The target was a sulfotransferase family 2 domain-containing protein from Micrococcales, or possibly one domain of it. Its binding site combined strands, short helices and loops, mixing hydrophobic side chains with charged ones.

Target sequence: MPVFRKNGKNILFIHVPKCGGTSIENAFRDSGYVTEYLDRKLGQKSMNHLRTCSPQHMHAAQLEEIFRLDRFDLVFMVVRDPVARFRSEYVYKHRKEKTVSRRGDVVSAWARKQFRAYESNPYVLDNHLRPQHEFWMPAARVYRLEDGIDEMLSDLNRRFEIGVTAGGRALNSKKEAGFSSSEVEMPDELTEFVCDFYRDDFTRFGYTPRQAPVQATVPFADGNVGGPSTLKRLKRKARSVASKIKR

The starting design, a 66-residue helical minibinder, was the first parent: MSRRERERERLKRFVRRVLDEDGLPYDEEDVDYITDFTEYFFGIKNPELLAYLFIMLYVNFRKRRQ

Each variant was compared with the parent, the best design up to that point. All structures and outcomes were computed, not measured in an assay.

## Variant 1: Tyr40 and Phe42

Tyrosine 40 was changed to histidine and phenylalanine 42 to tyrosine. Tyr40 had rested against the target's Arg71 and hydrogen-bonded to it through the backbone, while Phe42 had met the target's Tyr37, Ile66 and Phe67. What the pair did, basically, was reduce predicted binding. No reliable complex emerged; added polarity may have suited either position poorly.

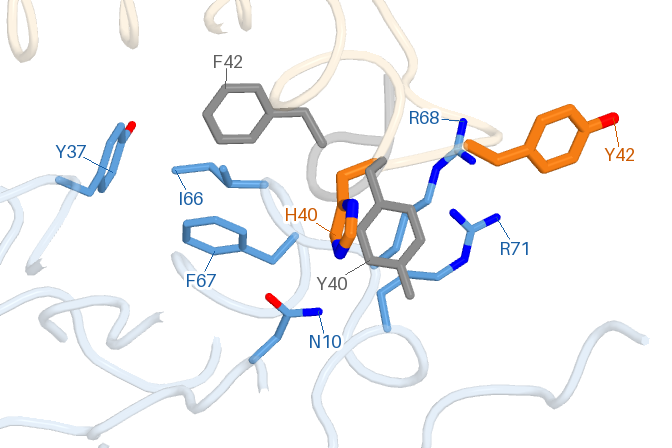
Histidine 40 and tyrosine 42 overlaid on the parent's pose near target Ile66, Phe67 and Arg71, with old side chains gray, new ones orange and target residues blue. These views use one predicted model apiece and draw its polar contacts as dashes; the description keeps to bonds found in a majority of the models.

## Variant 2: Phe41 and Arg65

Phenylalanine 41, nestled among the target's Arg5, Asn10, Phe67 and Phe72, became alanine. Arginine 65, salt-bridged to the target's Glu36, became lysine. Once these were introduced, the predicted interaction weakened. The binder's placement became uncertain. Lysine kept the charge, making the missing ring the likelier cause.

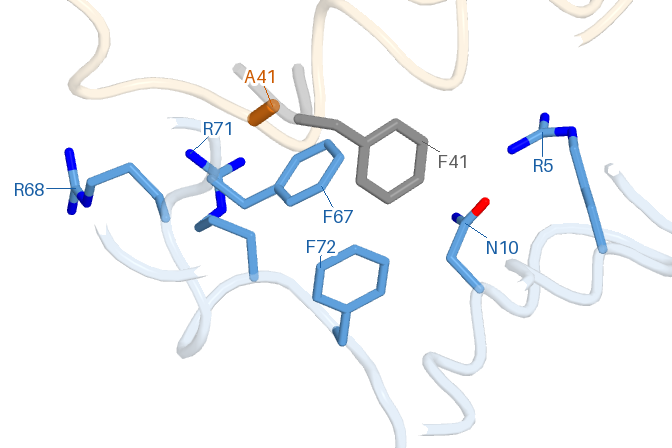
Phenylalanine 41 to alanine, with target Arg5, Phe67 and Phe72.

## Variant 3: Tyr40 and Phe61

Tyrosine 40 went to arginine, as did phenylalanine 61, which had only grazed the target's Thr35, Glu36 and Leu38. Predicted affinity worsened. No dependable pose was found, perhaps because Arg40 brought positive charge toward the target's Arg71.

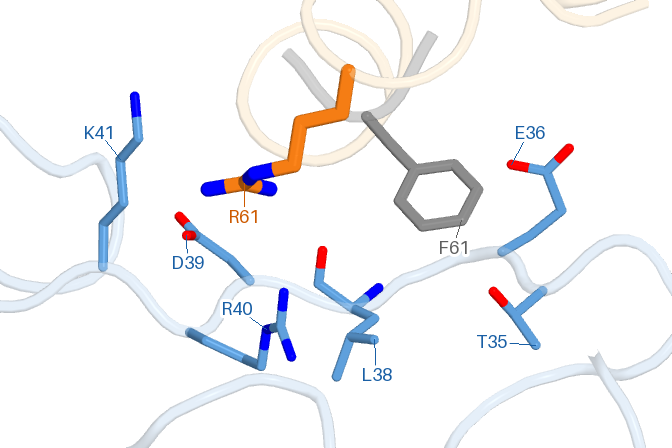
Arginine 61 overlaid on the parent's pose near target Thr35, Glu36 and Leu38.

## Variant 4: Phe41 and Arg64

This variant changed the enclosed phenylalanine 41 to lysine, and arginine 64, which brushed the target's Leu38, to glutamine. Their effect was to reduce predicted binding. The docking was unresolved; a charged amine probably fitted badly among the target's aromatic rings.

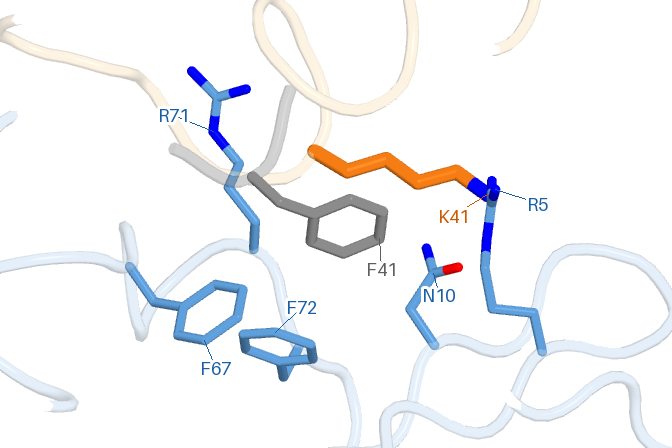
Lysine 41 overlaid on the parent's pose near target Arg5, Phe67 and Phe72.

## Variant 5: Tyr33 and Tyr40

Tyrosine 33, hydrogen-bonded to the target's Arg5 and Glu36, became phenylalanine, and tyrosine 40 again became arginine. With both in place, the modelled interaction weakened. No trustworthy pose remained, and the loss of the Tyr33 hydroxyl could not be separated from that of the Tyr40 ring.

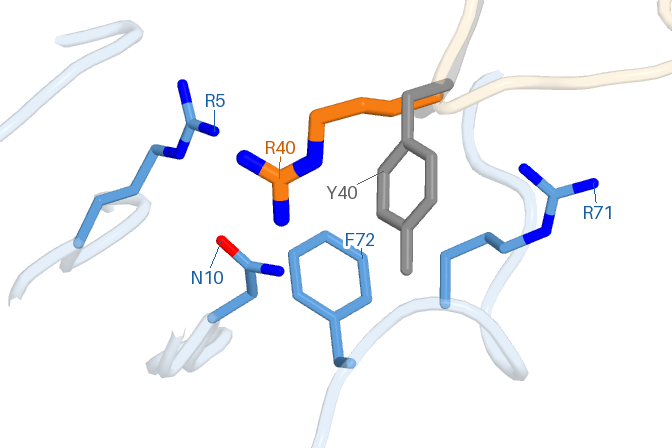
Arginine 40 overlaid on the parent's pose near target Arg5 and Arg71.

## Variant 6: Phe37 and Tyr40

Phenylalanine 37, lying against the target's Val3 and Glu36, was changed to tyrosine, and tyrosine 40 to alanine. Computed affinity worsened. The complex was poorly defined. Alanine added no charge, suggesting that the ring beside the target's Arg71 mattered in itself, though the hydroxyl at 37 may have contributed.

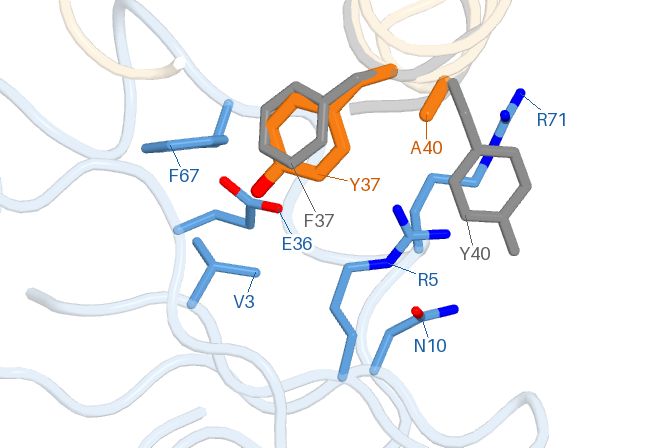
Tyrosine 37 and alanine 40 overlaid on the parent's pose near target Val3, Glu36 and Arg71.

## Variant 7: Tyr40 and Phe42

Tyrosine 40 to arginine was paired with phenylalanine 42 to methionine, replacing the rings that met the target's Arg71 and Phe67, respectively. What this did was lower predicted binding. The pose was again uncertain, and Arg40, shared with earlier weaker variants, prevented a judgment on methionine.

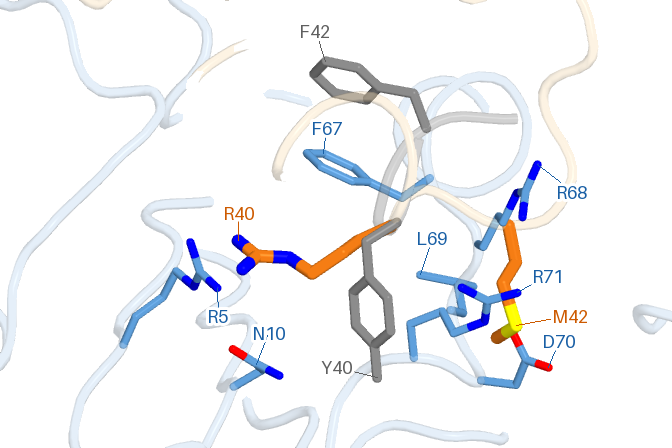
Arginine 40 and methionine 42 overlaid on the parent's pose near target Phe67, Arg68 and Arg71.

## Variant 8: Phe41 and Tyr58

Phenylalanine 41 became glutamate, and tyrosine 58, in faint contact with the target's Glu36, became valine. Once they were introduced, the predicted interaction weakened. No convincing arrangement appeared. Small, positive and negative residues at 41 had now fared alike, suggesting that the pocket preferred hydrophobic bulk.

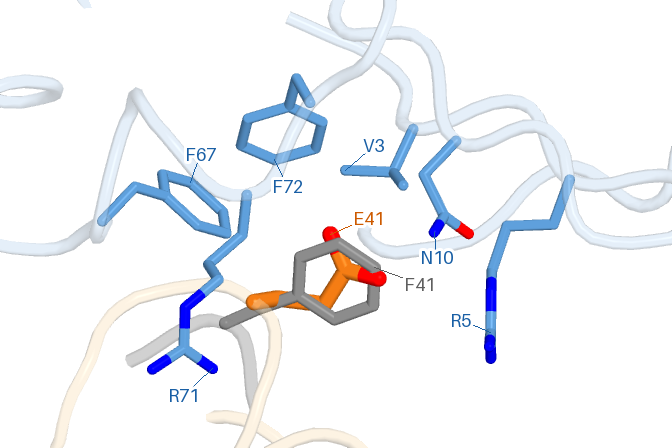
Glutamate 41 overlaid on the parent's pose near target Arg5, Phe67 and Phe72.

## Variant 9: Met56 and Val59

Methionine 56, which touched the target's Met47, was changed to leucine, and valine 59, which had no lasting target contact, to glutamine. Predicted affinity improved greatly, and this variant became the parent.

The binder shifted, setting Leu56 against the target's Tyr37, Asp39 and Pro55, while Gln59 stayed unengaged. The binder's Phe37 also reached the target's Tyr37, and its Ile44 reached Glu65 and Ile66. Compact, branched leucine may have seated the helix better, although neither substitution was tested alone.

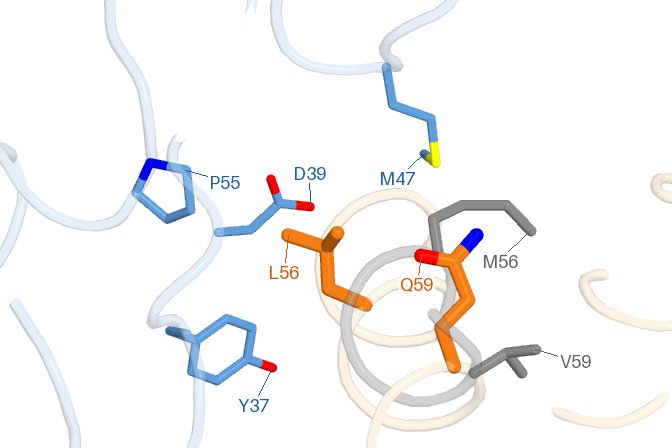
Methionine 56 to leucine and valine 59 to glutamine, with target Tyr37, Met47 and Pro55.

## Variant 10: Gly43 and Tyr52

Glycine 43, backbone-bonded to the target's Ile66, became valine. Tyrosine 52, which lay against the target's Met47 and Arg51 and hydrogen-bonded to Asn48, became phenylalanine. Together they sharply reduced predicted binding.

The pose moved: Val43 bonded to the target's Arg68 instead, Phe52 kept only Met47, and the binder's Phe37 and Phe42 left the target's Tyr37. Valine may have forced the loop out of register, with the lost hydroxyl a possible further cost.

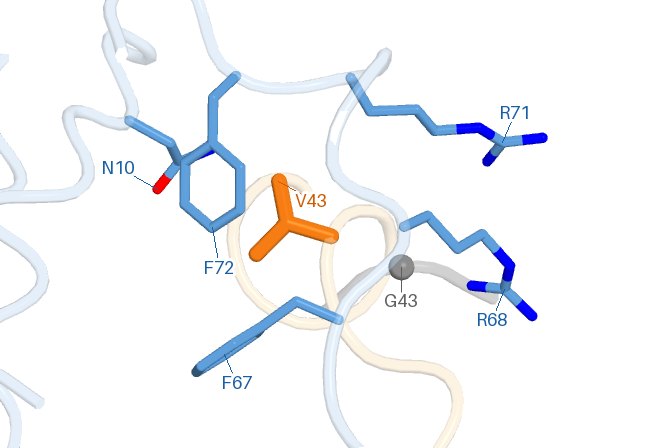
Glycine 43 to valine, with the parent overlaid on the new pose near target Arg68, Arg71 and Phe72.

## Variant 11: Ile44 and Glu48

Isoleucine 44, against the target's Glu65 and Ile66, was changed to threonine, and glutamate 48, without a steady partner, to serine. Once these were introduced, the predicted interaction strengthened, and both were carried into the new parent.

Thr44 kept contact with the target's Ile66 and added a backbone hydrogen bond to it, while the binder's Leu49 met Glu65. Ser48 made no lasting contact. The smaller threonine possibly let the backbones pair more closely.

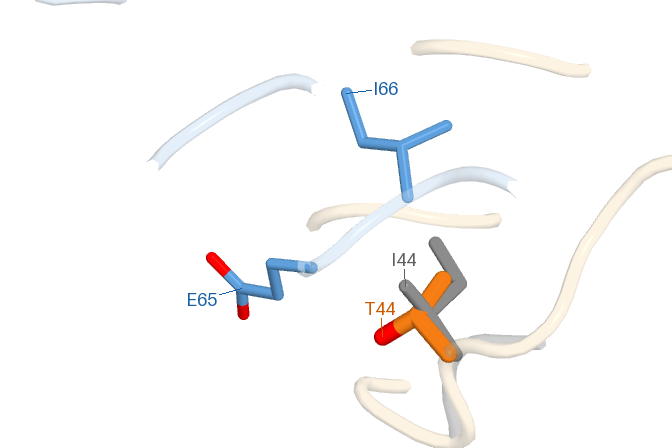
Isoleucine 44 to threonine, with target Glu65 and Ile66.

## Variant 12: Tyr33 and Arg64

Tyrosine 33, bonded to the target's Arg5 and Glu36, became histidine. Arginine 64, which by now touched the target's Val34 and formed a salt bridge with Glu36, became asparagine. Expected affinity worsened. His33 held only the Glu36 bond, Asn64 lost the salt bridge, and the binder's Asn60 stopped bonding to Glu36. Shorter side chains apparently could not sustain this polar network.

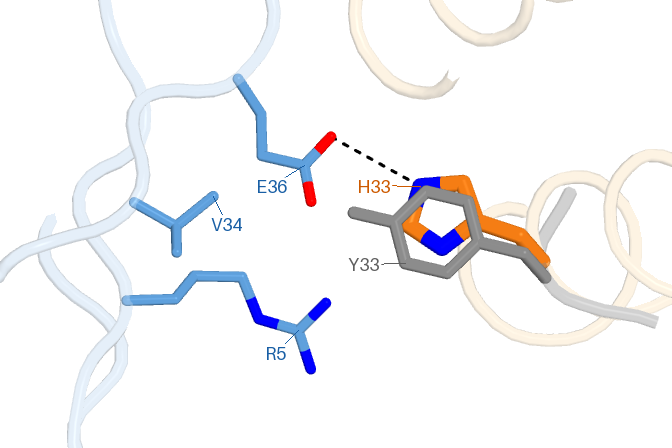
Tyrosine 33 to histidine, with target Arg5 and Glu36.

## Variant 13: Phe37 and Tyr40

Phenylalanine 37, now against the target's Arg5, Glu36 and Tyr37, became tyrosine, and tyrosine 40, beside Arg71, became lysine. What they did was cut predicted binding steeply. The new tyrosine retained only Glu36, and the binder's Tyr33 lost its bond to Arg5. Lys40 kept the backbone bond to Arg71 but not the packing, consistent with a preference for tyrosine's broad ring.

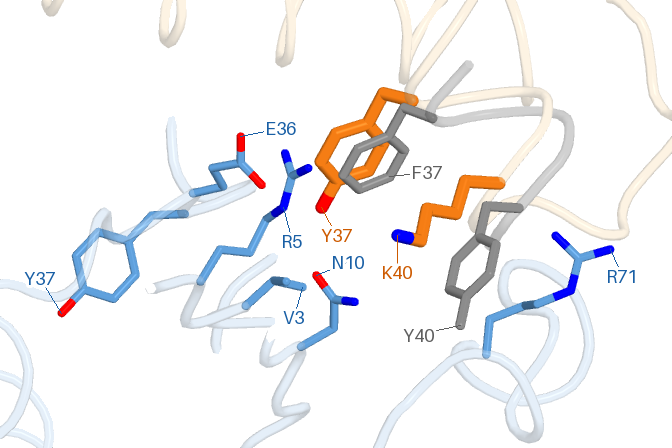
Phenylalanine 37 to tyrosine and tyrosine 40 to lysine, with target Glu36, Tyr37 and Arg71.

## Variant 14: Glu39 and Tyr52

Glutamate 39, with a backbone hydrogen bond to the target's Arg68, became glutamine, and tyrosine 52, beside Met47, Asn48 and Arg51, became tryptophan. With both introduced, the predicted interaction persisted essentially unaltered, so the parent was kept. Gln39 lost its bond, while Trp52 preserved tyrosine's contacts and added the target's Pro55 and Met58. The effects may have cancelled, or both been small.

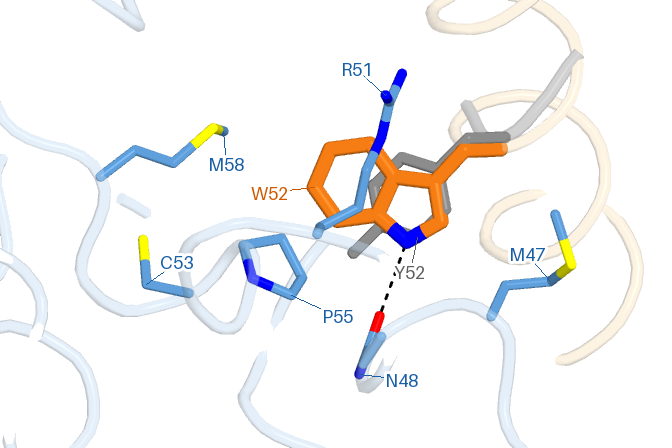
Tyrosine 52 to tryptophan, with target Met47, Asn48, Arg51, Pro55 and Met58.

## Variant 15: Glu39 and Asn60

Glutamate 39 was changed to threonine, and asparagine 60, hydrogen-bonded to the target's Glu36 and the Thr35 backbone, to tyrosine. Predicted affinity worsened greatly. Thr39 kept the Arg68 bond, but Tyr60 found no stable partner, and the binder's Phe37 and Leu53 lost the target's Tyr37. The ring was probably too bulky for asparagine's place.

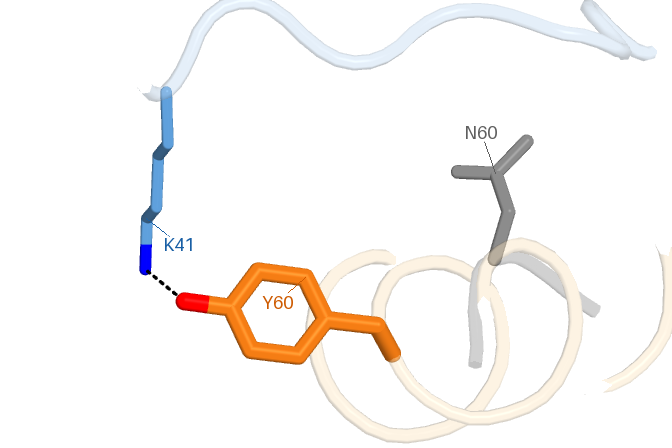
Asparagine 60 to tyrosine, with the parent overlaid on the new pose near target Lys41.

## Variant 16: Phe37 and Tyr40

Phenylalanine 37 became lysine and tyrosine 40 became threonine, replacing the rings against the target's Tyr37 and Arg71, respectively. The pair reduced predicted binding drastically. No credible pose survived, plausibly because neither side chain offered a comparable flat surface.

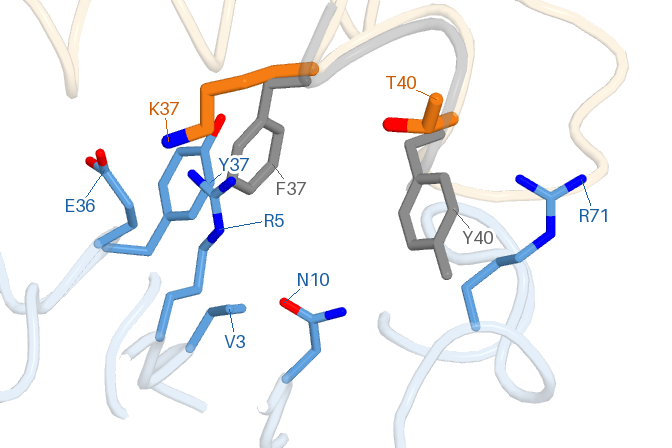
Lysine 37 and threonine 40 overlaid on the parent's pose near target Arg5, Tyr37 and Arg71.

## What the target favored

Variant 11 was the best overall, carrying Thr44, Ser48, Leu56 and Gln59. It had a confidently modelled interface and far better predicted binding than the start.

Final sequence: MSRRERERERLKRFVRRVLDEDGLPYDEEDVDYITDFTEYFFGTKNPSLLAYLFILLYQNFRKRRQ

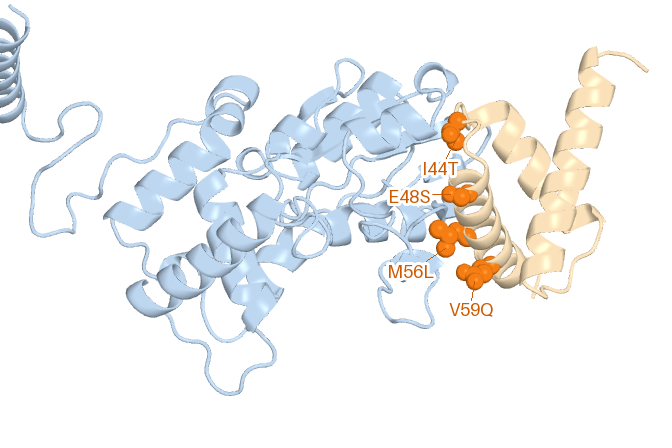
The final complex, with the target pale blue, the binder pale orange and substituted side chains as orange spheres.

The predictions favored an aromatic core on the binder: Phe41 against the target's Phe67 and Phe72, Tyr40 against Arg71, and Phe37 and Phe42 against Tyr37. They also favored small residues, Gly43 and Thr44, pairing with the target's Ile66 backbone, and a compact hydrophobic Leu56 against its Tyr37. Around the target's Glu36, they preferred hydrogen bonding from Tyr33 and Asn60 and positive charge from Arg64. Position 52 appeared to accept either tyrosine or tryptophan, both able to bond to the target's Asn48.

Since substitutions always came in pairs, each preference remained an inference. With that caveat, the predictions argued against shrinking or charging the core aromatics, adding bulk at 43 or 60, and shortening the side chains that reached the target's Glu36.